Researcher: The target is a GP-PDE domain-containing protein from a Nitrososphaerota archaeon: MEIIKHRINCISDIDSKFGAEIDVRDSNGKIVLSHDYPDKNSETLSNFLEHFPKNRLLAINVKSCGIENDVNNIVKQTHNNYFLFDFSLPYLLKSINMQIPCALRLSEYEKEQLNGPKWVWVDSFHSIWYDDKYIELIKNNGYKTVLVSPELHKRNNELDYQKIESLINKKLVDAICTDVPDKWK

The starting design is a 64-residue minibinder: SREERFREYAREARRIFDKYARERGLDRDERKRQAYYYFRAMDKEEYYYLYGEDYDYDYYRYRR

The two are predicted to dock like this:
Amino acid sequence: MEIIKHRINCISDIDSKFGAEIDVRDSNGKIVLSHDYPDKNSETLSNFLEHFPKNRLLAINVKSCGIENDVNNIVKQTHNNYFLFDFSLPYLLKSINMQIPCALRLSEYEKEQLNGPKWVWVDSFHSIWYDDKYIELIKNNGYKTVLVSPELHKRNNELDYQKIESLINKKLVDAICTDVPDKWK
Amino acid sequence: SREERFREYAREARRIFDKYARERGLDRDERKRQAYYYFRAMDKEEYYYLYGEDYDYDYYRYRR
Repeated sequence: MEIIKHRINCISDIDSKFGAEIDVRDSNGKIVLSHDYPDKNSETLSNFLEHFPKNRLLAINVKSCGIENDVNNIVKQTHNNYFLFDFSLPYLLKSINMQIPCALRLSEYEKEQLNGPKWVWVDSFHSIWYDDKYIELIKNNGYKTVLVSPELHKRNNELDYQKIESLINKKLVDAICTDVPDKWK
Repeated sequence: SREERFREYAREARRIFDKYARERGLDRDERKRQAYYYFRAMDKEEYYYLYGEDYDYDYYRYRR
């Protein structure tokens, strides 16, 4: 199982022991890393990739519409263990047709499965809504699964963590995105 | 400009979604429901252009 550190938008936050989740946007003709609106100090994607380990999983949250091909063209030059996600359905469909590495997002609200993505990002905005059988079905359909650790949505109850730990122990989780990576070691 | 690029992306997204919705046989209510959940990464202005309704984009855009 891969552990992905949430919101690694600066070179100084890179920890080579873990994967990273980054937020990409366009700014002044460049692709930059920023969760919110970028400023002049925002790291460029190109410079970040010069420092990110090639053997670690990179989850690329696309915050701007229409930049997906530009992002992929930059990342594919130096890395091969990544996916783009969290974009609108029209741009997911376009990205699949362009053979861009993608994750399909599933959540309490978005349960439509699509052929093409190799990854599924299983989000949980309010609760752990999925069970073992649901995740088993997704894996049996050929997807790699990424779960979202509860603290990313400001939930810290023990039952949520225990449900995810049960799935990990059954080897149903390919990656977890988290603010507390040492918990999941 | 950023606004002109966004409006062009909005028109493209509309064409892609309309094709998807026809292929799946989605009716008016189902198109509206799926648009709400699938366009949340888009600007509020794009949603209004496509569907004639406001969309609370800020909640989902900054959640993670």

Where do they meet?

Modeller: The binder's first two helices cover a largely hydrophobic patch around target Leu89, Pro90, Tyr91 and Leu93, while its tail reaches target Asp86 and Asp123. All structures and outcomes here are computed predictions, not measurements.

Researcher: Taking the best design so far as the template, what does E8R+Y9E+A35R+R61D do?

Modeller: Only Tyr9, in helix 1, has steady contacts, with target Cys65, Gly66 and Tyr91. The variant ranks worse. Glu9 pairs with target Lys94 but leaves Cys65, so a salt bridge may not replace aromatic packing, though the other mutations could contribute.

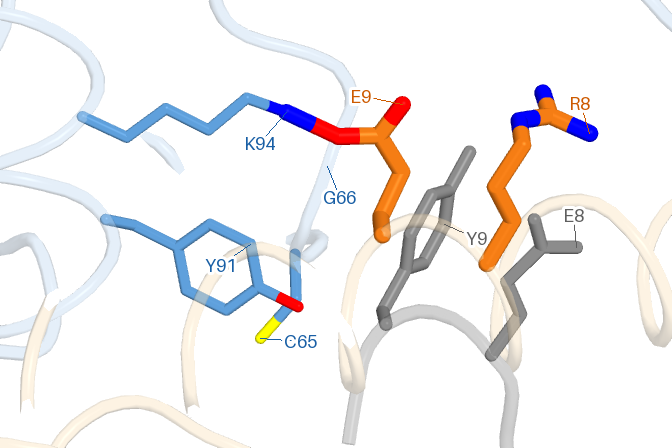
Y9E and E8R near target Cys65, Tyr91 and Lys94, with old side chains gray, new ones orange and target residues blue. Throughout, dashed lines are the polar contacts of just the one model drawn; only those that persist from model to model count as bonds in the text.

Researcher: And E12Y+A13I+F17L+R63F?

Modeller: In helix 1, Glu12 meets target Tyr91 and Lys94, Ala13 target Pro90 and Tyr91, and Phe17 target Leu89; the tail's Arg63 touches target Phe125. This underperforms badly in silico, with no reliable placement. Isoleucine might crowd the space alanine fits.

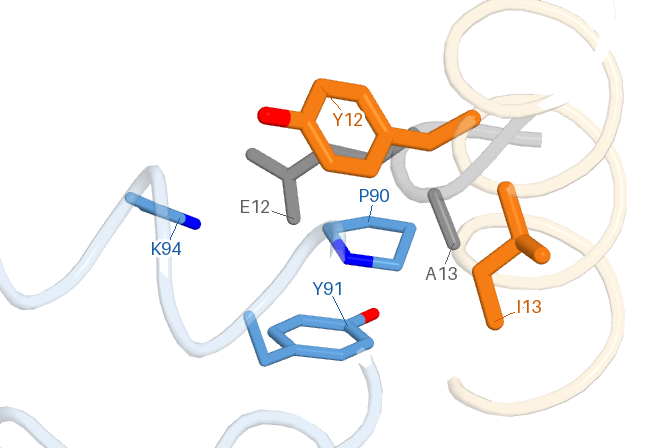
A13I and E12Y with target Pro90, Tyr91 and Lys94.

Researcher: What about R2K+E12V+Y60K+R63L?

Modeller: Glu12 and Arg63 have those same partners; the others have none. It ranks far worse and cannot be placed confidently. Losing Glu12 or Arg63 could explain both results, but neither is isolated.

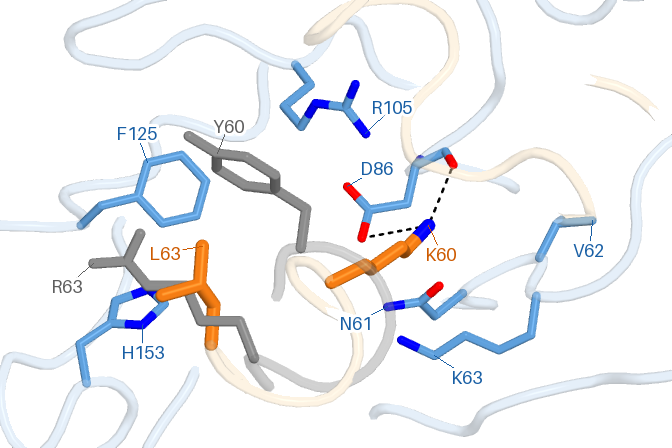
R63L and Y60K with target Asp86, Arg105 and Phe125.

Researcher: How does Q34N fare?

Modeller: Gln34, in helix 2, makes no lasting contact. The variant outperforms the start in silico and becomes the template. Asn34 rests against target Tyr109 and the binder shifts, bringing Phe6 onto target Pro90 and Ile16 onto target Leu89, while Tyr20 hydrogen-bonds to target Tyr109's backbone. The shorter amide may permit this seating.

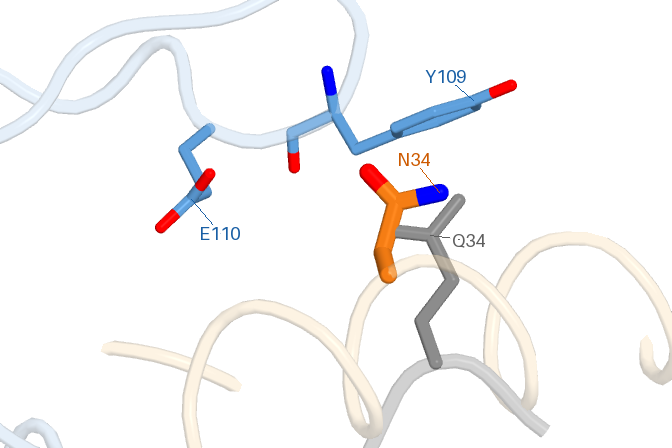
Q34N beside target Tyr109 and Glu110, with the old binder laid onto the new pose.

Researcher: And K19E?

Modeller: Lys19, in helix 1, grazes target Glu112. The variant is far inferior by the score, and its placement is uncertain. Repulsion between the two glutamates is a plausible cause.

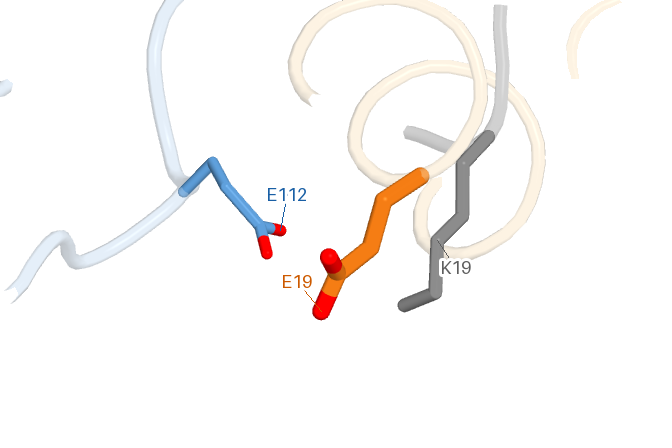
K19E near target Glu112, overlaid on the earlier pose.

Researcher: What happens with R5Y+F39N?

Modeller: Arg5 has no steady partner, while Phe39 in helix 2 covers target Leu89 and Pro90. It ranks far worse, without a dependable pose. A small polar amide probably suits that hydrophobic surface poorly, although R5Y could also matter.

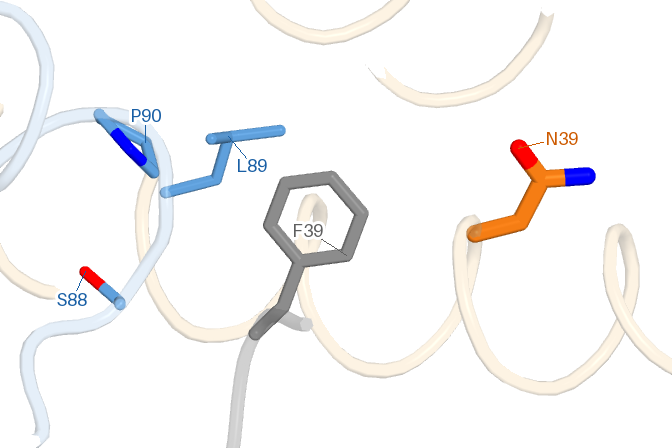
F39N near target Ser88, Leu89 and Pro90, overlaid on the earlier pose.

Researcher: And Y9H+E12Y+N34L+R40I?

Modeller: Tyr9 now contacts target Pro90, Leu93, Lys94 and Asn97. Glu12 touches target Leu93, Asn34 target Tyr109, and loop residue Arg40 pairs with target Asp86. The variant underperforms heavily in silico. The binder shifts, with His9 and Tyr12 meeting target Tyr91, Leu34 only brushing target Glu112, and Ile40 disengaged. Losing the Asn34 and Arg40 contacts may contribute.

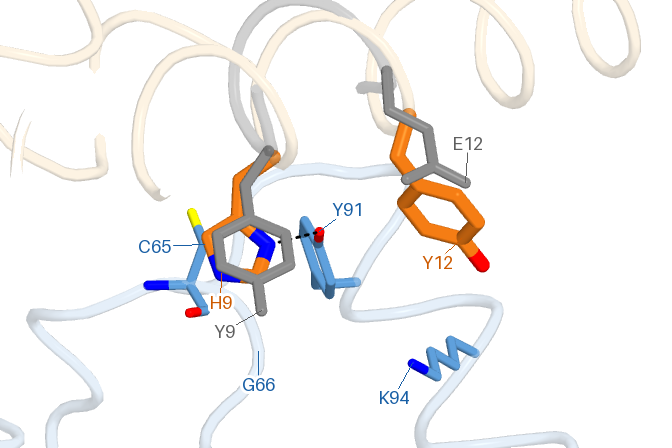
Y9H and E12Y with target Cys65, Tyr91 and Lys94, the old binder laid onto the new pose.

Researcher: What does Y9I do?

Modeller: It removes the tyrosine that spans target Pro90, Leu93 and Lys94 and hydrogen-bonds to Asn97. The result is inferior by the score. Ile9 moves to target Cys65 and Tyr91, and Phe6 leaves target Pro90, suggesting that isoleucine does not hold this template in position.

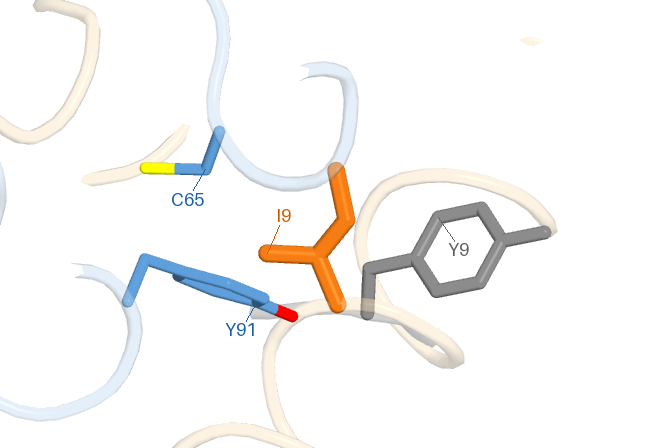
Y9I with target Cys65 and Tyr91, the old binder laid onto the new pose.

Researcher: How about A10L+E12K+M42Y+E46K?

Modeller: Ala10 and loop residue Met42 skim target Pro90, Glu12 touches target Leu93, and Glu46 in helix 3 hydrogen-bonds to target Tyr91. This ranks far worse, with no trustworthy placement. Added bulk or the charge reversals could be responsible.

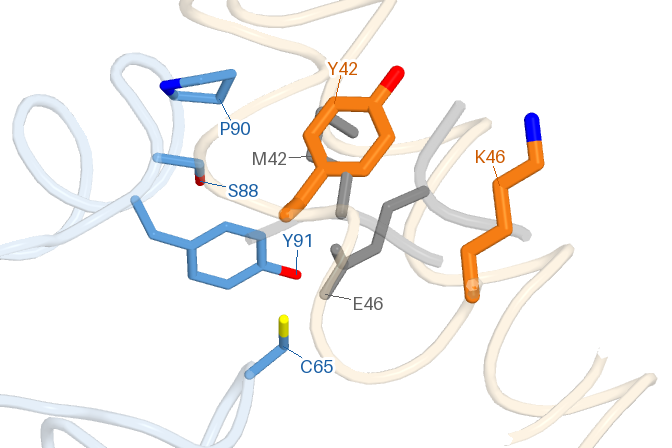
M42Y and E46K with target Ser88, Pro90 and Tyr91.

Researcher: And Y9I+A41G?

Modeller: Tyr9 lies along the target's Pro90 helix, and loop residue Ala41 against target Ser88. The pair is superior by the score and is carried forward. Ile9 stays on target Pro90, Leu93 and Lys94, Phe6 gains target Lys94, and Gly41 grazes target Cys65. Since Y9I alone loses ground, A41G makes the difference here, perhaps by giving the loop room or flexibility.

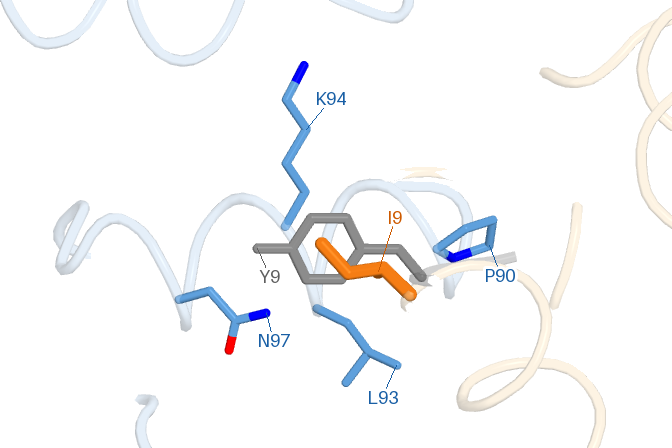
Y9I with target Pro90, Leu93, Lys94 and Asn97.

Researcher: What of E8R+D27S?

Modeller: Neither Glu8 in helix 1 nor Asp27 in a loop steadily touches the target. The variant ranks far worse. The replacements are equally unengaged, and Phe6 loses target Lys94; the contacts hardly explain so large a drop.

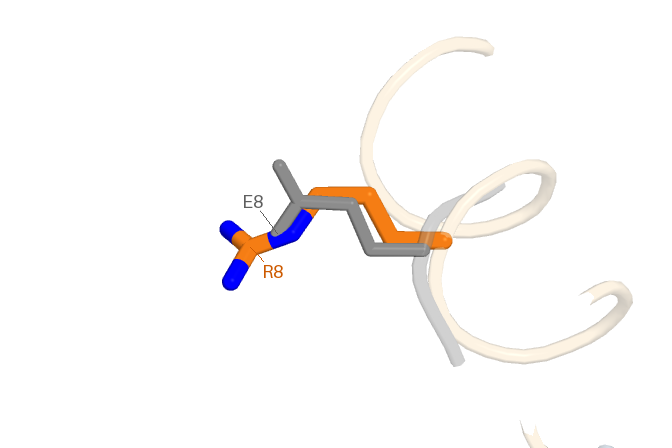
E8R, with no target residue close enough to draw.

Researcher: And E12P+Y37E?

Modeller: Glu12 touches target Leu93; Tyr37 in helix 2 lies against target Tyr109, Glu110 and Phe125. This is far inferior by the score. Glu37 loses target Phe125 and sits near the like-charged Glu110, while helix 1 sheds contacts. Repulsion and helix distortion by proline are both plausible.

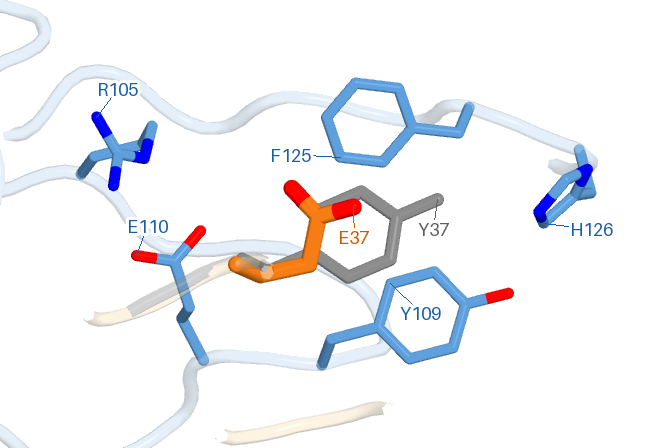
Y37E with target Tyr109, Glu110 and Phe125.

Researcher: What does R11E+A35R+E46Q+Y57E do?

Modeller: Only Glu46 has a partner, target Tyr91. The variant ranks better and becomes the template. None of the new residues makes steady contact, but Ala10 meets target Pro90, and hydrogen bonds form from Arg40 to target Phe87's backbone and from Tyr60 to target Arg105. The benefit looks indirect and cannot be assigned to one mutation.

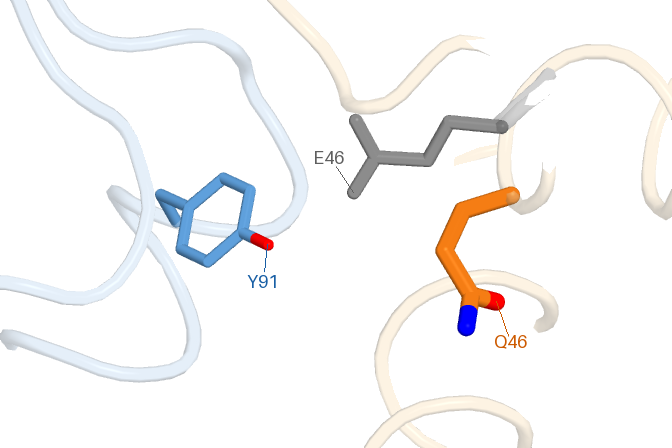
E46Q beside target Tyr91.

Researcher: And F6L+I16L+Y20H+R64N?

Modeller: Along helix 1, Phe6 covers target Pro90, Tyr91 and Lys94; Ile16 target Leu89, Leu93 and Leu114; and Tyr20 target Tyr109, Lys111 and Glu112. Arg64 pairs with target Asp86 and Asp123. The variant underperforms in silico. The binder shifts, Leu6 and Leu16 cover less of the patch, and Asn64 offers hydrogen bonds without salt bridges. Any of these might cost it.

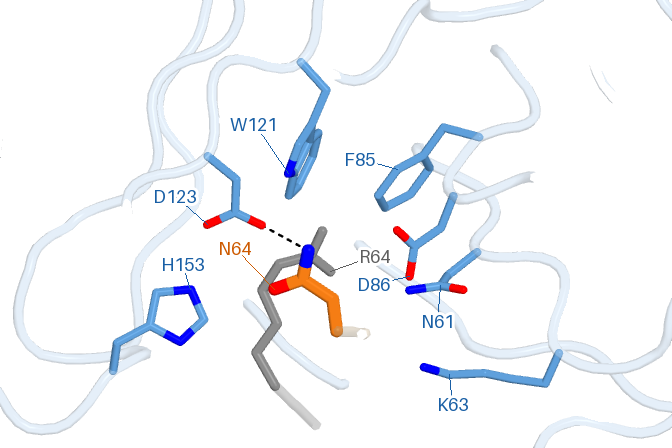
R64N with target Asn61, Lys63, Asp86 and Asp123.

Researcher: What about F6Y?

Modeller: This adds a hydroxyl to the ring lying on target Pro90, Tyr91 and Lys94. It ranks worse. Tyr6 hydrogen-bonds to target Asp26, and Ile9 slides toward target Cys65. The hydroxyl may draw the helix away by favoring a polar partner.

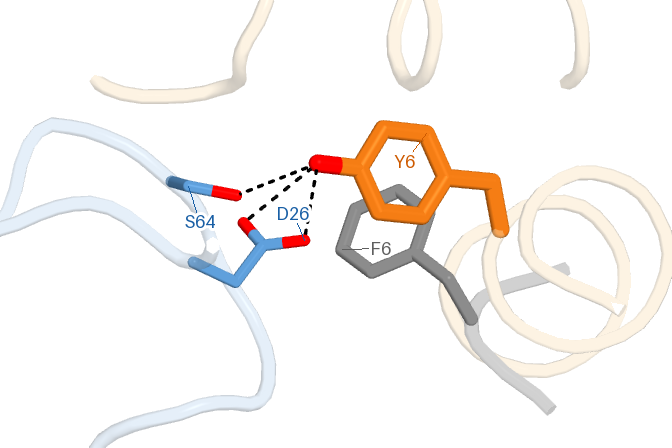
F6Y with target Asp26 and Ser64, the old binder laid onto the new pose.

Researcher: And K19Q+Y20H+R40K+R64P?

Modeller: Lys19 is now unengaged, Tyr20 meets the target's Tyr109 loop, and Arg40 and Arg64 between them pair with target Asp86, Glu110 and Asp123. The variant is far inferior by the score. In a different pose, His20 touches target Leu93, Lys40 forms no salt bridge, and Pro64 has no partner. Lost charge pairing probably contributes.

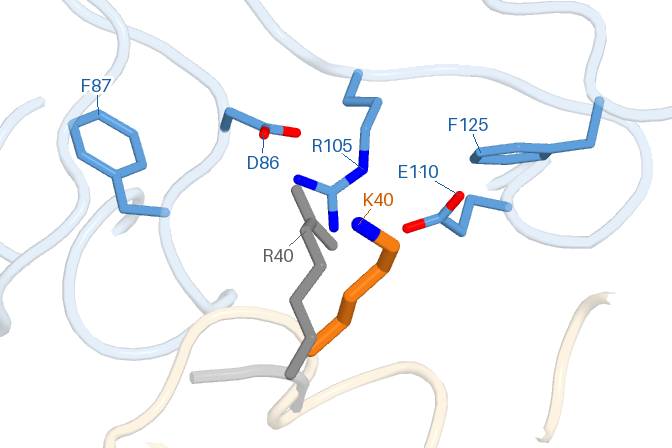
R40K with target Asp86, Arg105 and Glu110.

Researcher: How does Y62F fare?

Modeller: Tyr62, in the tail, leans on target His126. The variant ranks about the same, so the template stays. Phe62 keeps that contact, suggesting the hydroxyl matters little.

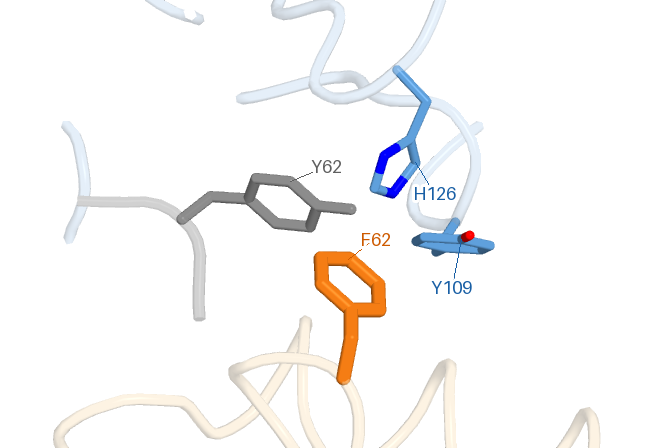
Y62F with target Tyr109 and His126, the old binder laid onto the new pose.

Researcher: Which design is best overall?

Modeller: The one carrying Y9I+R11E+Q34N+A35R+A41G+E46Q+Y57E, which ranks far better than the start and has a confidently predicted interface: SREERFREIAEEARRIFDKYARERGLDRDERKRNRYYYFRGMDKEQYYYLYGEDYDEDYYRYRR

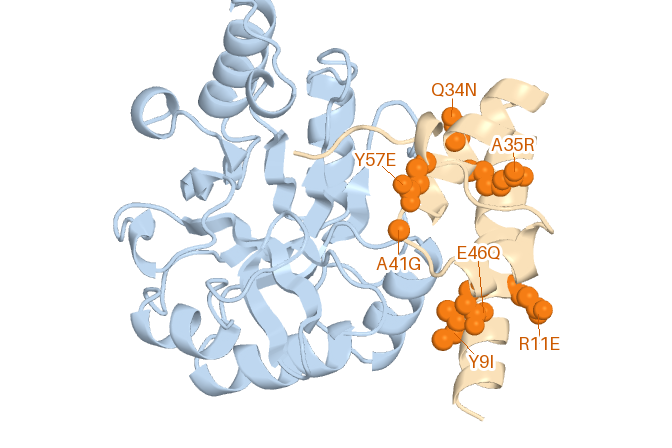
The final complex, with the target pale blue, the binder pale orange and side chains that differ from the start as orange spheres.

Researcher: What does this target want from a binder?

Modeller: The predictions favor hydrophobic cover around target Leu89, Pro90 and Leu93, supplied by binder Phe6, Ile9, Ile16, Tyr38 and Phe39, with small alanines at 10 and 13. Ile9 is favored only alongside Gly41. The target's Tyr109 loop suits binder Tyr20, Tyr37 and the short amide of Asn34, while binder Arg40 and Arg64 answer the acidic target residues Asp86, Glu110 and Asp123.

Single mutations argue against glutamate at binder position 19 and tyrosine at 6. Less certainly, combined mutations argue against bulk at 10 or 13, proline in helix 1, an acid at 37, a polar residue at 39, and removing either arginine.